The target was the anti-sigma factor antagonist from Armatimonadota bacterium.

Target sequence: MSVSENEEIFTTWTSDVQGTNASIVYLCGELDASSAPSFLADVQEVISRHRDIVMDVHLLSYVDSTGVAAILSIRNALREFGKNLYLAGCHGLLTKILNTIHASDDLICFDDADQAIAALRSTDKATSL

Starting minibinder sequence: SFEQLETKEGRRRYFKALQERIKRALAEASSPEERREAERRYLETKAEAMARLREIRARRAAQ

Backbone model:
């Protein structure tokens, strides 16, 4: 999506998921060069806890290459701790971008966050002690 | 109200309030269906507001 309405404030918030070692990070609004630095700063606290992240992009209305680079840098930071980034709620905007830059090989996108969490609970049972 | 969309300050307040509403609704939802309904309502309300905003901008451009 190449046109910004310039009326939305980018915001993000985090919810921990009971019974898992994961957090949901919601993205809302427009993720671009102006919002990416604050986005990375907000997510750094979750990254520092060494948790898997489900990034829910259902309410993300715009993303450009700077925003995608920010998402990928979070994935790379998580990998250094053996943790994963999952996406949820991808739609044509983000799906097209992921296919174009070949990031989809490393990123699983679930239809919604509930499905991502269900998958994590199956994995956590297999590996949790 | 859509009247807030007439000014830049009103637009920022309107969309910020809408974002706080969806944030609260998702925190309070107890089922996948409630979450999907909350998201649908947010997206529908936002789409209506954006359509109204386009009408306001078109009116002003014609003046």
């Amino acid at each position: 999506m190449s046109v910004s309405e310039n009326e939305e404030i980018f915001t993000t918030w985090t919810s921990d998921v009971q019974g898992t070692n994961a957090s949901i990070v919601y993205l809302c609004g427009e993720l671009d060069a102006s919002s990416a630095p604050s986005f990375l700063a907000d997510v750094q606290e979750v990254i520092s806890r060494h948790r898997d992240i489900v990034m829910d992009v259902h309410l993300l209305s715009y993303v450009d290459s700077t925003g995608v680079a920010a998402i990928l840098s979070i994935r790379n930071a998580l990998r250094e701790f053996g943790k994963n980034l999952y996406l949820a709620g991808c739609h044509g905007l983000l799906t097209k971008i992921l296919n174009t830059i070949h990031a989809s090989d490393d990123l699983i996108c679930f239809d919604d966050a509930d499905q991502a969490i269900a998958a994590l609970r199956s994995t956590d049972k297999a590996t949790s002690l | 109200s859509f009247e807030q969309l007439e000014t830049k300050e009103g637009r920022r307040r309107y969309f910020k309030a809408l974002q706080e509403r969806i944030k609260r609704a998702l925190a309070e939802a107890s089922s996948p269906e409630e979450r999907r309904e909350a998201e649908r309502r947010y997206l529908e309300t936002k789409a209506e507001a954006m359509a109204r905003l386009r009408e306001i901008r078109a009116r002003r451009a014609a003046q």

All structures and binding outcomes were computed, and none was tested by experiment.

Introduced into the starting binder, p.Arg54Tyr produced a large predicted loss in binding. Neither arginine nor tyrosine at this helix 3 position made steady contact with the target, and binder Tyr42 gained a hydrogen bond to target Glu8. The contacts did not explain the loss, and the starting design remained the current lead.

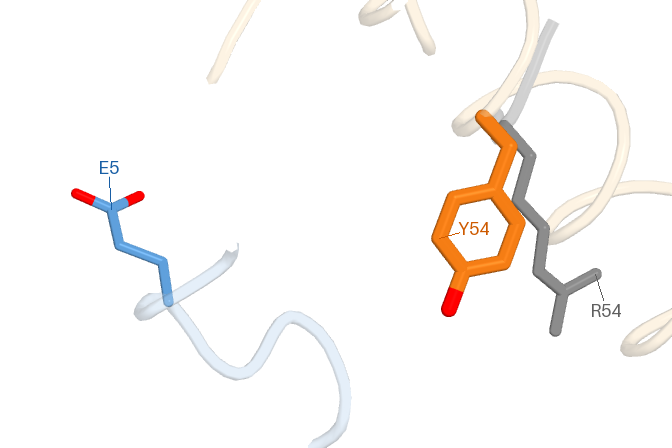
The p.Arg54Tyr site with target Glu5, showing the old side chain in gray, the new one in orange and target residues in blue. Throughout, dashed lines are the polar contacts of just the one model drawn; the description keeps to bonds found in a majority of the models.

For the variant carrying p.Gln19Leu and p.Leu43Tyr, the interface was predicted to bind far worse. Binder Gln19, in helix 2, had hydrogen-bonded to the backbone of target Ile9 and lain against Thr11 and Cys28, while binder Leu43, in helix 3, had rested on target His58 and Leu59. The variant could not be placed reliably. Leucine's lack of a hydrogen-bonding side chain or tyrosine's bulk may have been responsible.

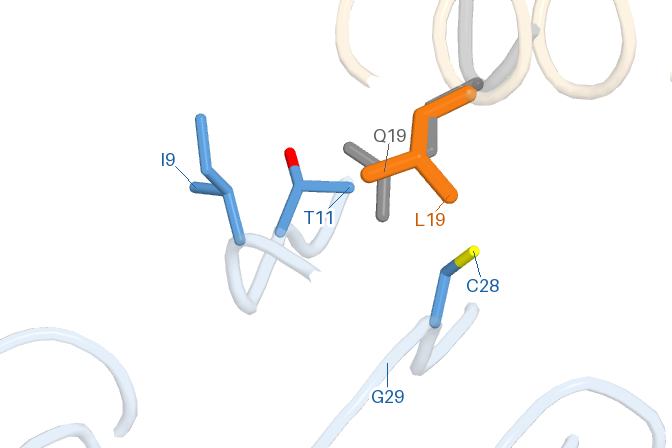
p.Gln19Leu laid onto the earlier pose, with target Ile9, Thr11, Cys28 and Gly29.

The result for p.Lys46His was that predicted binding deteriorated. Binder Lys46, in helix 3, had formed a salt bridge with target Glu8, whereas histidine hydrogen-bonded to target Glu30 and Ser61. The pose shifted, and binder Gln19 moved its hydrogen bond from the backbone of target Ile9 to that of Glu8. A shorter, largely neutral side chain was probably a poor substitute for lysine beside this acidic loop.

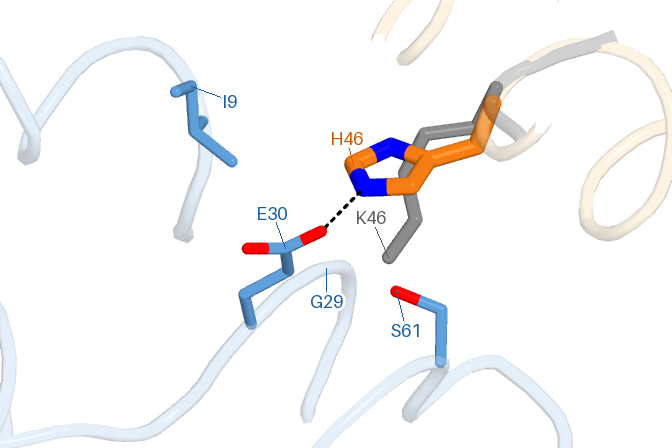
p.Lys46His with target Ile9, Gly29, Glu30 and Ser61, the old binder laid onto the new pose.

The binder bearing p.Phe15Asn and p.Lys46His was predicted to engage the target far less tightly than the current lead. No dependable binding mode emerged. Binder Phe15, in helix 2, had lain against target Glu7, next to the Glu8 held by binder Lys46. Since p.Lys46His alone had cost less, removing the aromatic ring probably weakened the hold on this loop further.

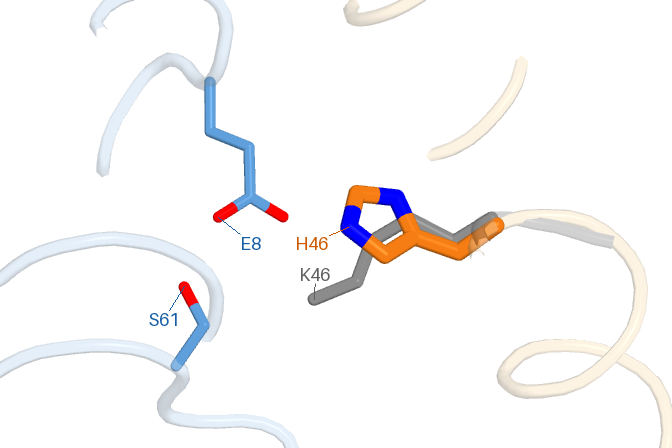
p.Lys46His laid onto the earlier pose, with target Glu8 and Ser61.

With p.Ile22Met and p.Leu26Asp swapped into helix 2, the design ended up a weaker predicted binder. Binder Ile22 and Leu26 had made hydrophobic contact with target Leu59 and Tyr26, respectively. The variant adopted a different pose, in which Met22 met target Trp13 and Asp26 had no stable partner. A carboxylate plausibly suited the aromatic surface poorly, although the two mutations were not separated.

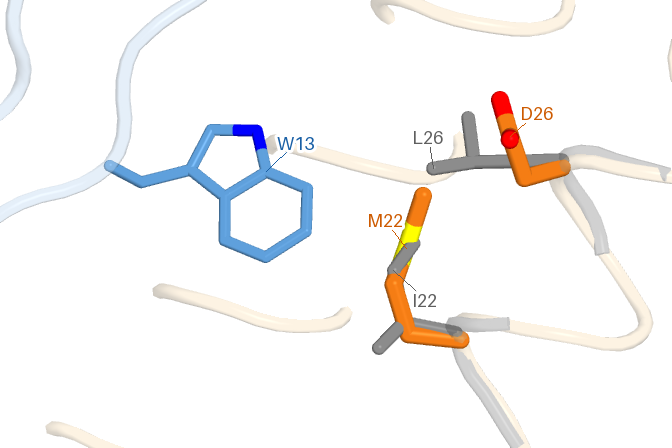
p.Ile22Met and p.Leu26Asp with target Trp13, the old binder laid onto the new pose.

The p.Arg36Tyr variant was evaluated and was predicted to bind more weakly than the current lead. Binder Arg36, in helix 3, had formed a salt bridge with Asp112 in a target loop, and tyrosine made no lasting contact. Loss of the charge pair was the likely cause.

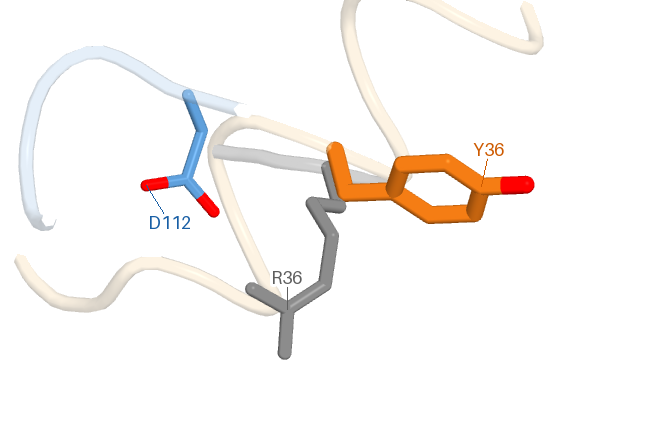
The p.Arg36Tyr site with target Asp112.

Introduced into the current lead, p.Glu39Lys produced a predicted gain in binding. Binder Glu39, in helix 3, had hydrogen-bonded to target His58 but sat close to the like charge of Asp56 on a target strand. Lysine gave up that hydrogen bond, formed a salt bridge with Asp56 and kept the packing against His58 and Leu59. Turning repulsion into attraction probably explained the gain, and this variant became the current lead.

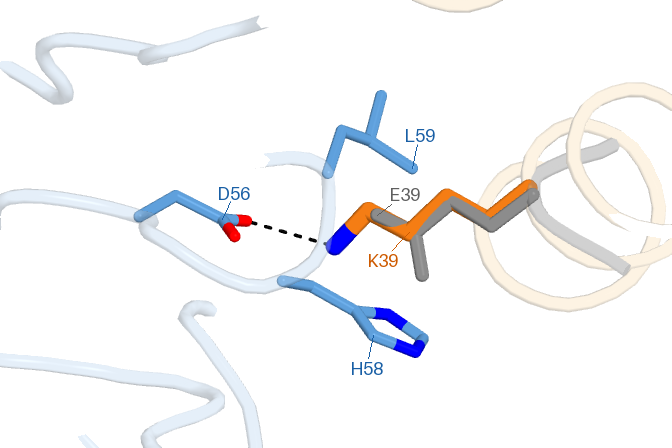
p.Glu39Lys with target Asp56, His58 and Leu59.

For the variant carrying p.Arg35Asn and p.Met50Ser, both in helix 3, the interface was predicted to bind worse. Binder Arg35 had formed a salt bridge with target Asp114, whereas asparagine only grazed target Tyr26. Binder Met50 had brushed target Asn6, and serine made no steady contact. Binder Arg36 took up a salt bridge with Asp114, apparently without making up for the two mutations.

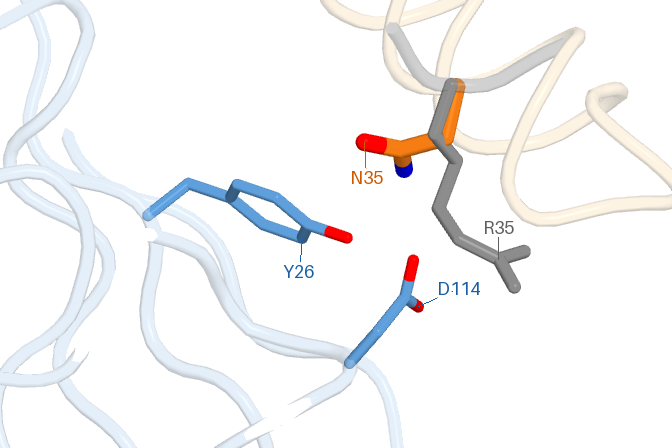
The p.Arg35Asn site with target Tyr26 and Asp114.

The result for p.Leu26Ala was that predicted binding deteriorated sharply. Binder Leu26 had rested on target Tyr26, and with alanine there the binding mode became uncertain. Together with the earlier Asp26 variant, this suggested that the target's ring needed a sizeable hydrophobic partner.

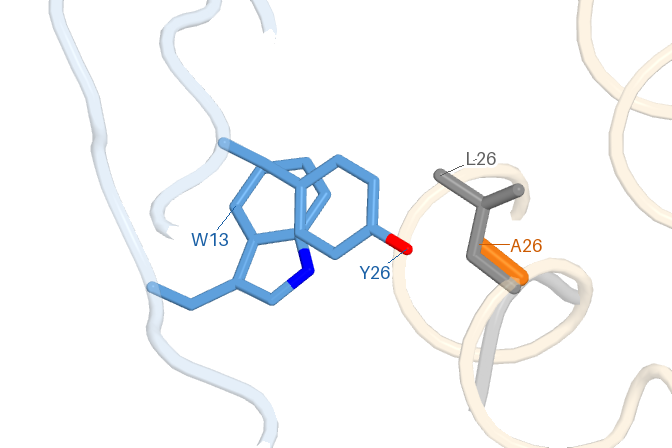
p.Leu26Ala laid onto the earlier pose, with target Trp13 and Tyr26.

The binder bearing p.Gln19His and p.Met50Lys was predicted to engage the target more tightly than the current lead. His19 replaced the hydrogen bond to the target Ile9 backbone with bonds to target Glu8 and Thr11, and lay against those residues, Ile9 and Cys28. Lys50 formed a salt bridge with target Glu8, where methionine had only skimmed Asn6. Binder Arg12 and Lys16 also gained contact with target Ile9, and binder Lys46 hydrogen-bonded to target Ser61. The pair seemed to secure the loop around Glu8 from both helices, and both were carried forward in the new current lead.

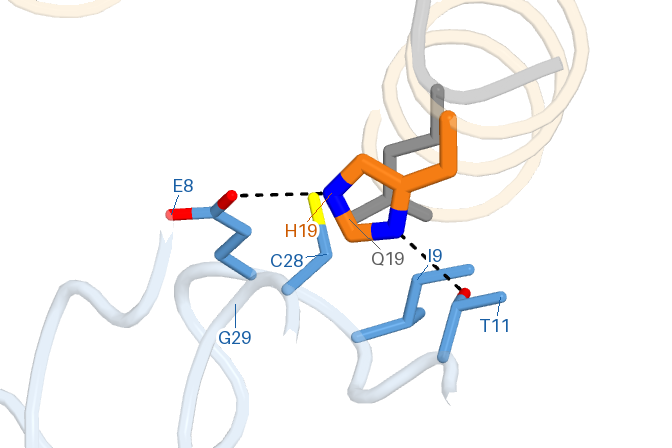
p.Gln19His with target Glu8, Ile9, Thr11, Cys28 and Gly29.

With p.Lys8Ile swapped in, the design ended up a much weaker predicted binder. Binder Lys8, in helix 2, had made no steady target contact. The variant took a different pose, with isoleucine lightly touching target Ser15 and Tyr26. An exposed hydrophobic group may have encouraged this arrangement, but no lost contact at the position accounted for the drop.

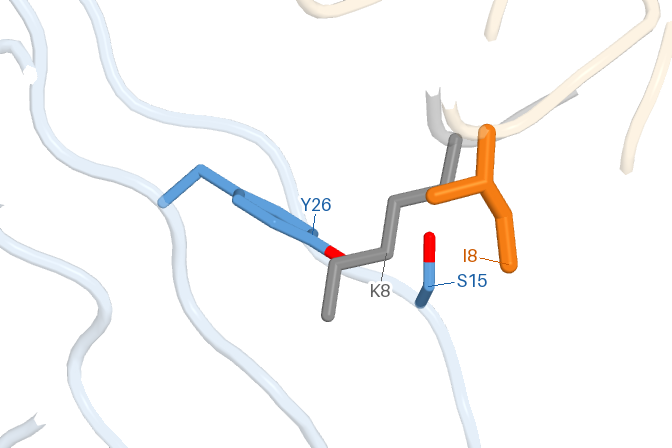
p.Lys8Ile with target Ser15 and Tyr26, the old binder laid onto the new pose.

The variant with p.Pro32Ile and p.Leu43Phe was evaluated and was predicted to bind about as strongly as the current lead. Both helix 3 positions kept their partners, Ile32 lying against target Asp114 and Phe43 against target His58 and Leu59. The salt bridge from binder Lys50 to target Glu8 was lost. The larger nonpolar side chains appeared to be tolerated together, but were not carried forward.

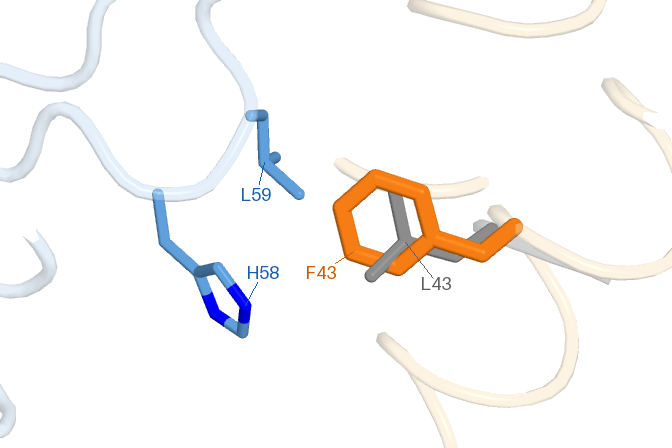
p.Leu43Phe with target His58 and Leu59.

Introduced into the current lead, p.Arg12Ile produced a large predicted loss in binding. Binder Arg12, in helix 2, had lain against target Ile9, a contact that isoleucine did not sustain. Binder Arg57 also lost its salt bridge with target Glu7, while binder Leu26 gained contact with target Trp13. The short, branched side chain may have lacked the reach, or the positive charge, suited to this acidic loop.

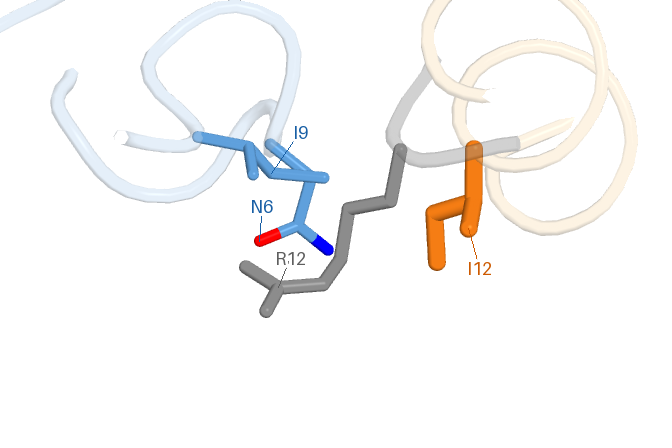
The p.Arg12Ile site with target Asn6 and Ile9.

For the variant carrying p.His19Met and p.Lys39Arg, the interface was predicted to bind far worse. Met19 still touched target Thr11 and Cys28 but lacked histidine's hydrogen bonds to Glu8 and Thr11. Arg39 stayed against target His58 and Leu59 but, despite its charge, did not bridge to Asp56. Binder Arg12 lost contact with target Ile9, and binder Phe15 and Tyr42 with target Glu8. Both positions had shed polar interactions, so neither mutation could be singled out.

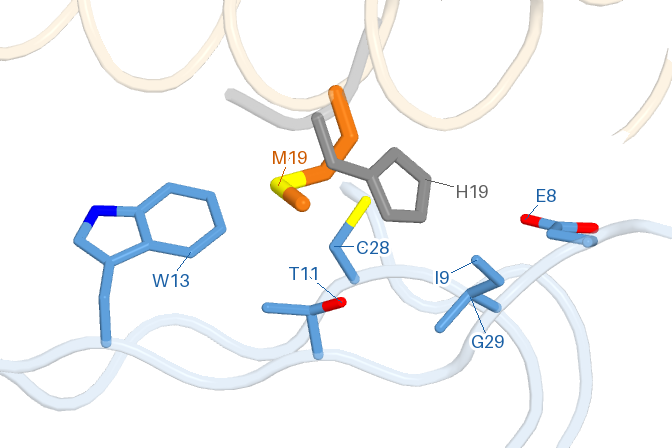
p.His19Met with target Glu8, Ile9, Thr11, Trp13, Cys28 and Gly29.

The result for p.Lys50Met was that predicted binding deteriorated sharply. This reversion removed the binder lysine that had paired with target Glu8, and the complex could no longer be modelled with confidence. Lys50 therefore appeared important alongside His19, even though methionine had been workable alongside Gln19. The salt bridge may not have been the whole reason, since the Ile32/Phe43 variant had lost it at no clear cost while keeping the positive charge.

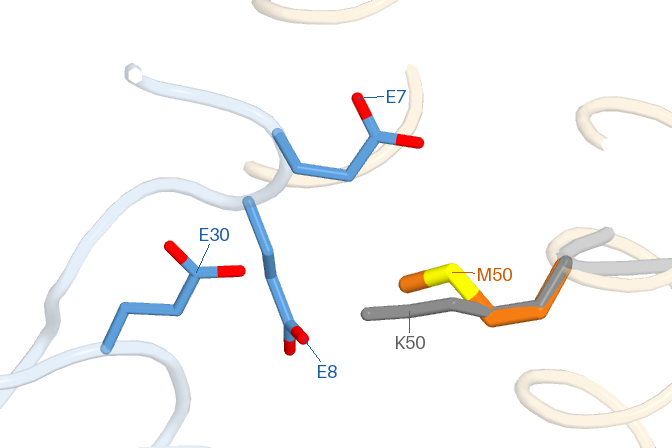
p.Lys50Met laid onto the earlier pose, with target Glu7, Glu8 and Glu30.

The binder bearing p.Lys8Asn was predicted to engage the target about as tightly as the current lead. Like lysine, asparagine made no steady target contact, although binder Arg11 gained hydrogen bonds to the backbone of target Asn6 and Glu7. Set beside the isoleucine result, this suggested that polarity mattered more than charge at position 8. The mutation was not retained.

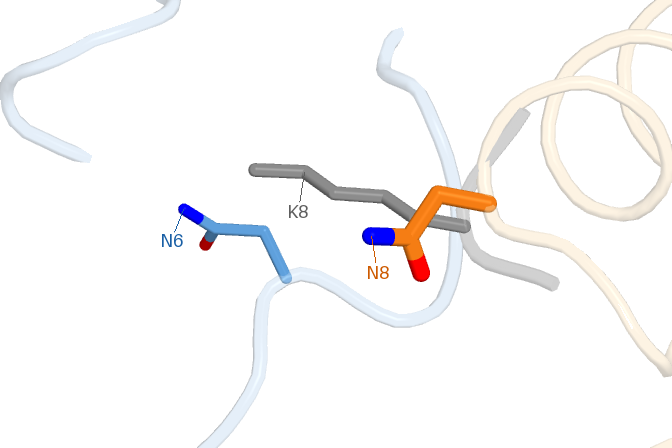
The p.Lys8Asn site with target Asn6.

With p.Arg12Lys swapped in, the design ended up with much the same predicted binding as the current lead. Lysine preserved arginine's contact with target Ile9, as isoleucine had not, consistent with a need for a long, basic side chain. The current lead was unchanged.

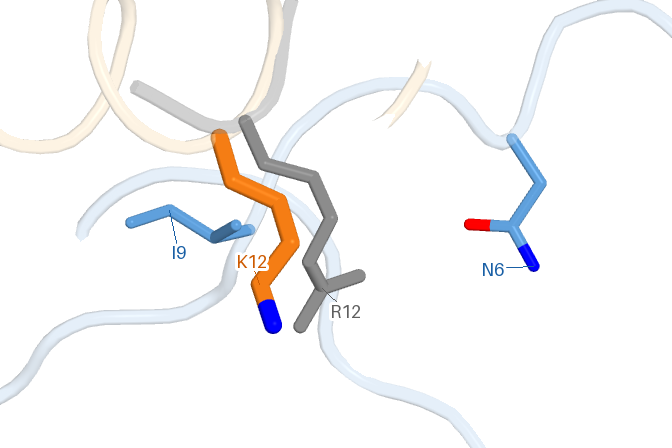
p.Arg12Lys with target Asn6 and Ile9.

The best design overall carried p.Gln19His, p.Glu39Lys and p.Met50Lys. It had a confidently modelled interface and was predicted to bind far better than the starting design.

Final sequence: SFEQLETKEGRRRYFKALHERIKRALAEASSPEERREAKRRYLETKAEAKARLREIRARRAAQ

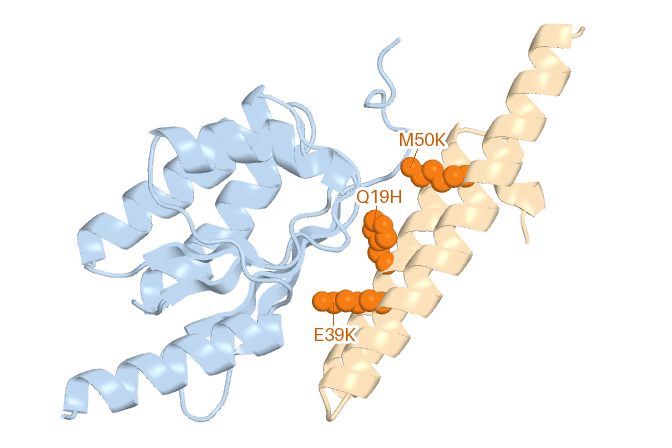
The final complex, with the target in pale blue, the binder in pale orange and the side chains that differ from the start as orange spheres.

Overall, the predictions favored a binder that met the target's acidic residues with positive charge. Binder Lys39 paired with target Asp56, Lys46 and Lys50 with Glu8, Arg57 with Glu7, and Arg35 with Asp114. Arginine was also preferred to tyrosine at binder position 36, although its bridge to target Asp112 was absent from the final interface. Binder position 19 was best served by a hydrogen-bonding side chain, notably histidine in combination with Lys50, and position 12 by arginine or lysine against target Ile9.

The predictions also favored keeping the nonpolar contacts: binder Leu26 on target Tyr26, Ile22 and Tyr42 on target Leu59, leucine or possibly phenylalanine at position 43 on target His58 and Leu59, and Phe15 against the Glu8 loop. They disfavored an acid facing target Asp56, a small side chain at binder position 26, histidine at 46, methionine at 50 alongside His19, and isoleucine at 12. Variants with leucine or methionine at 19, aspartate at 26 or arginine at 39 also fared poorly, though each carried a second mutation. Even binder positions without steady target contact were constrained, as the predictions favored keeping position 8 polar and retaining Arg54 over tyrosine.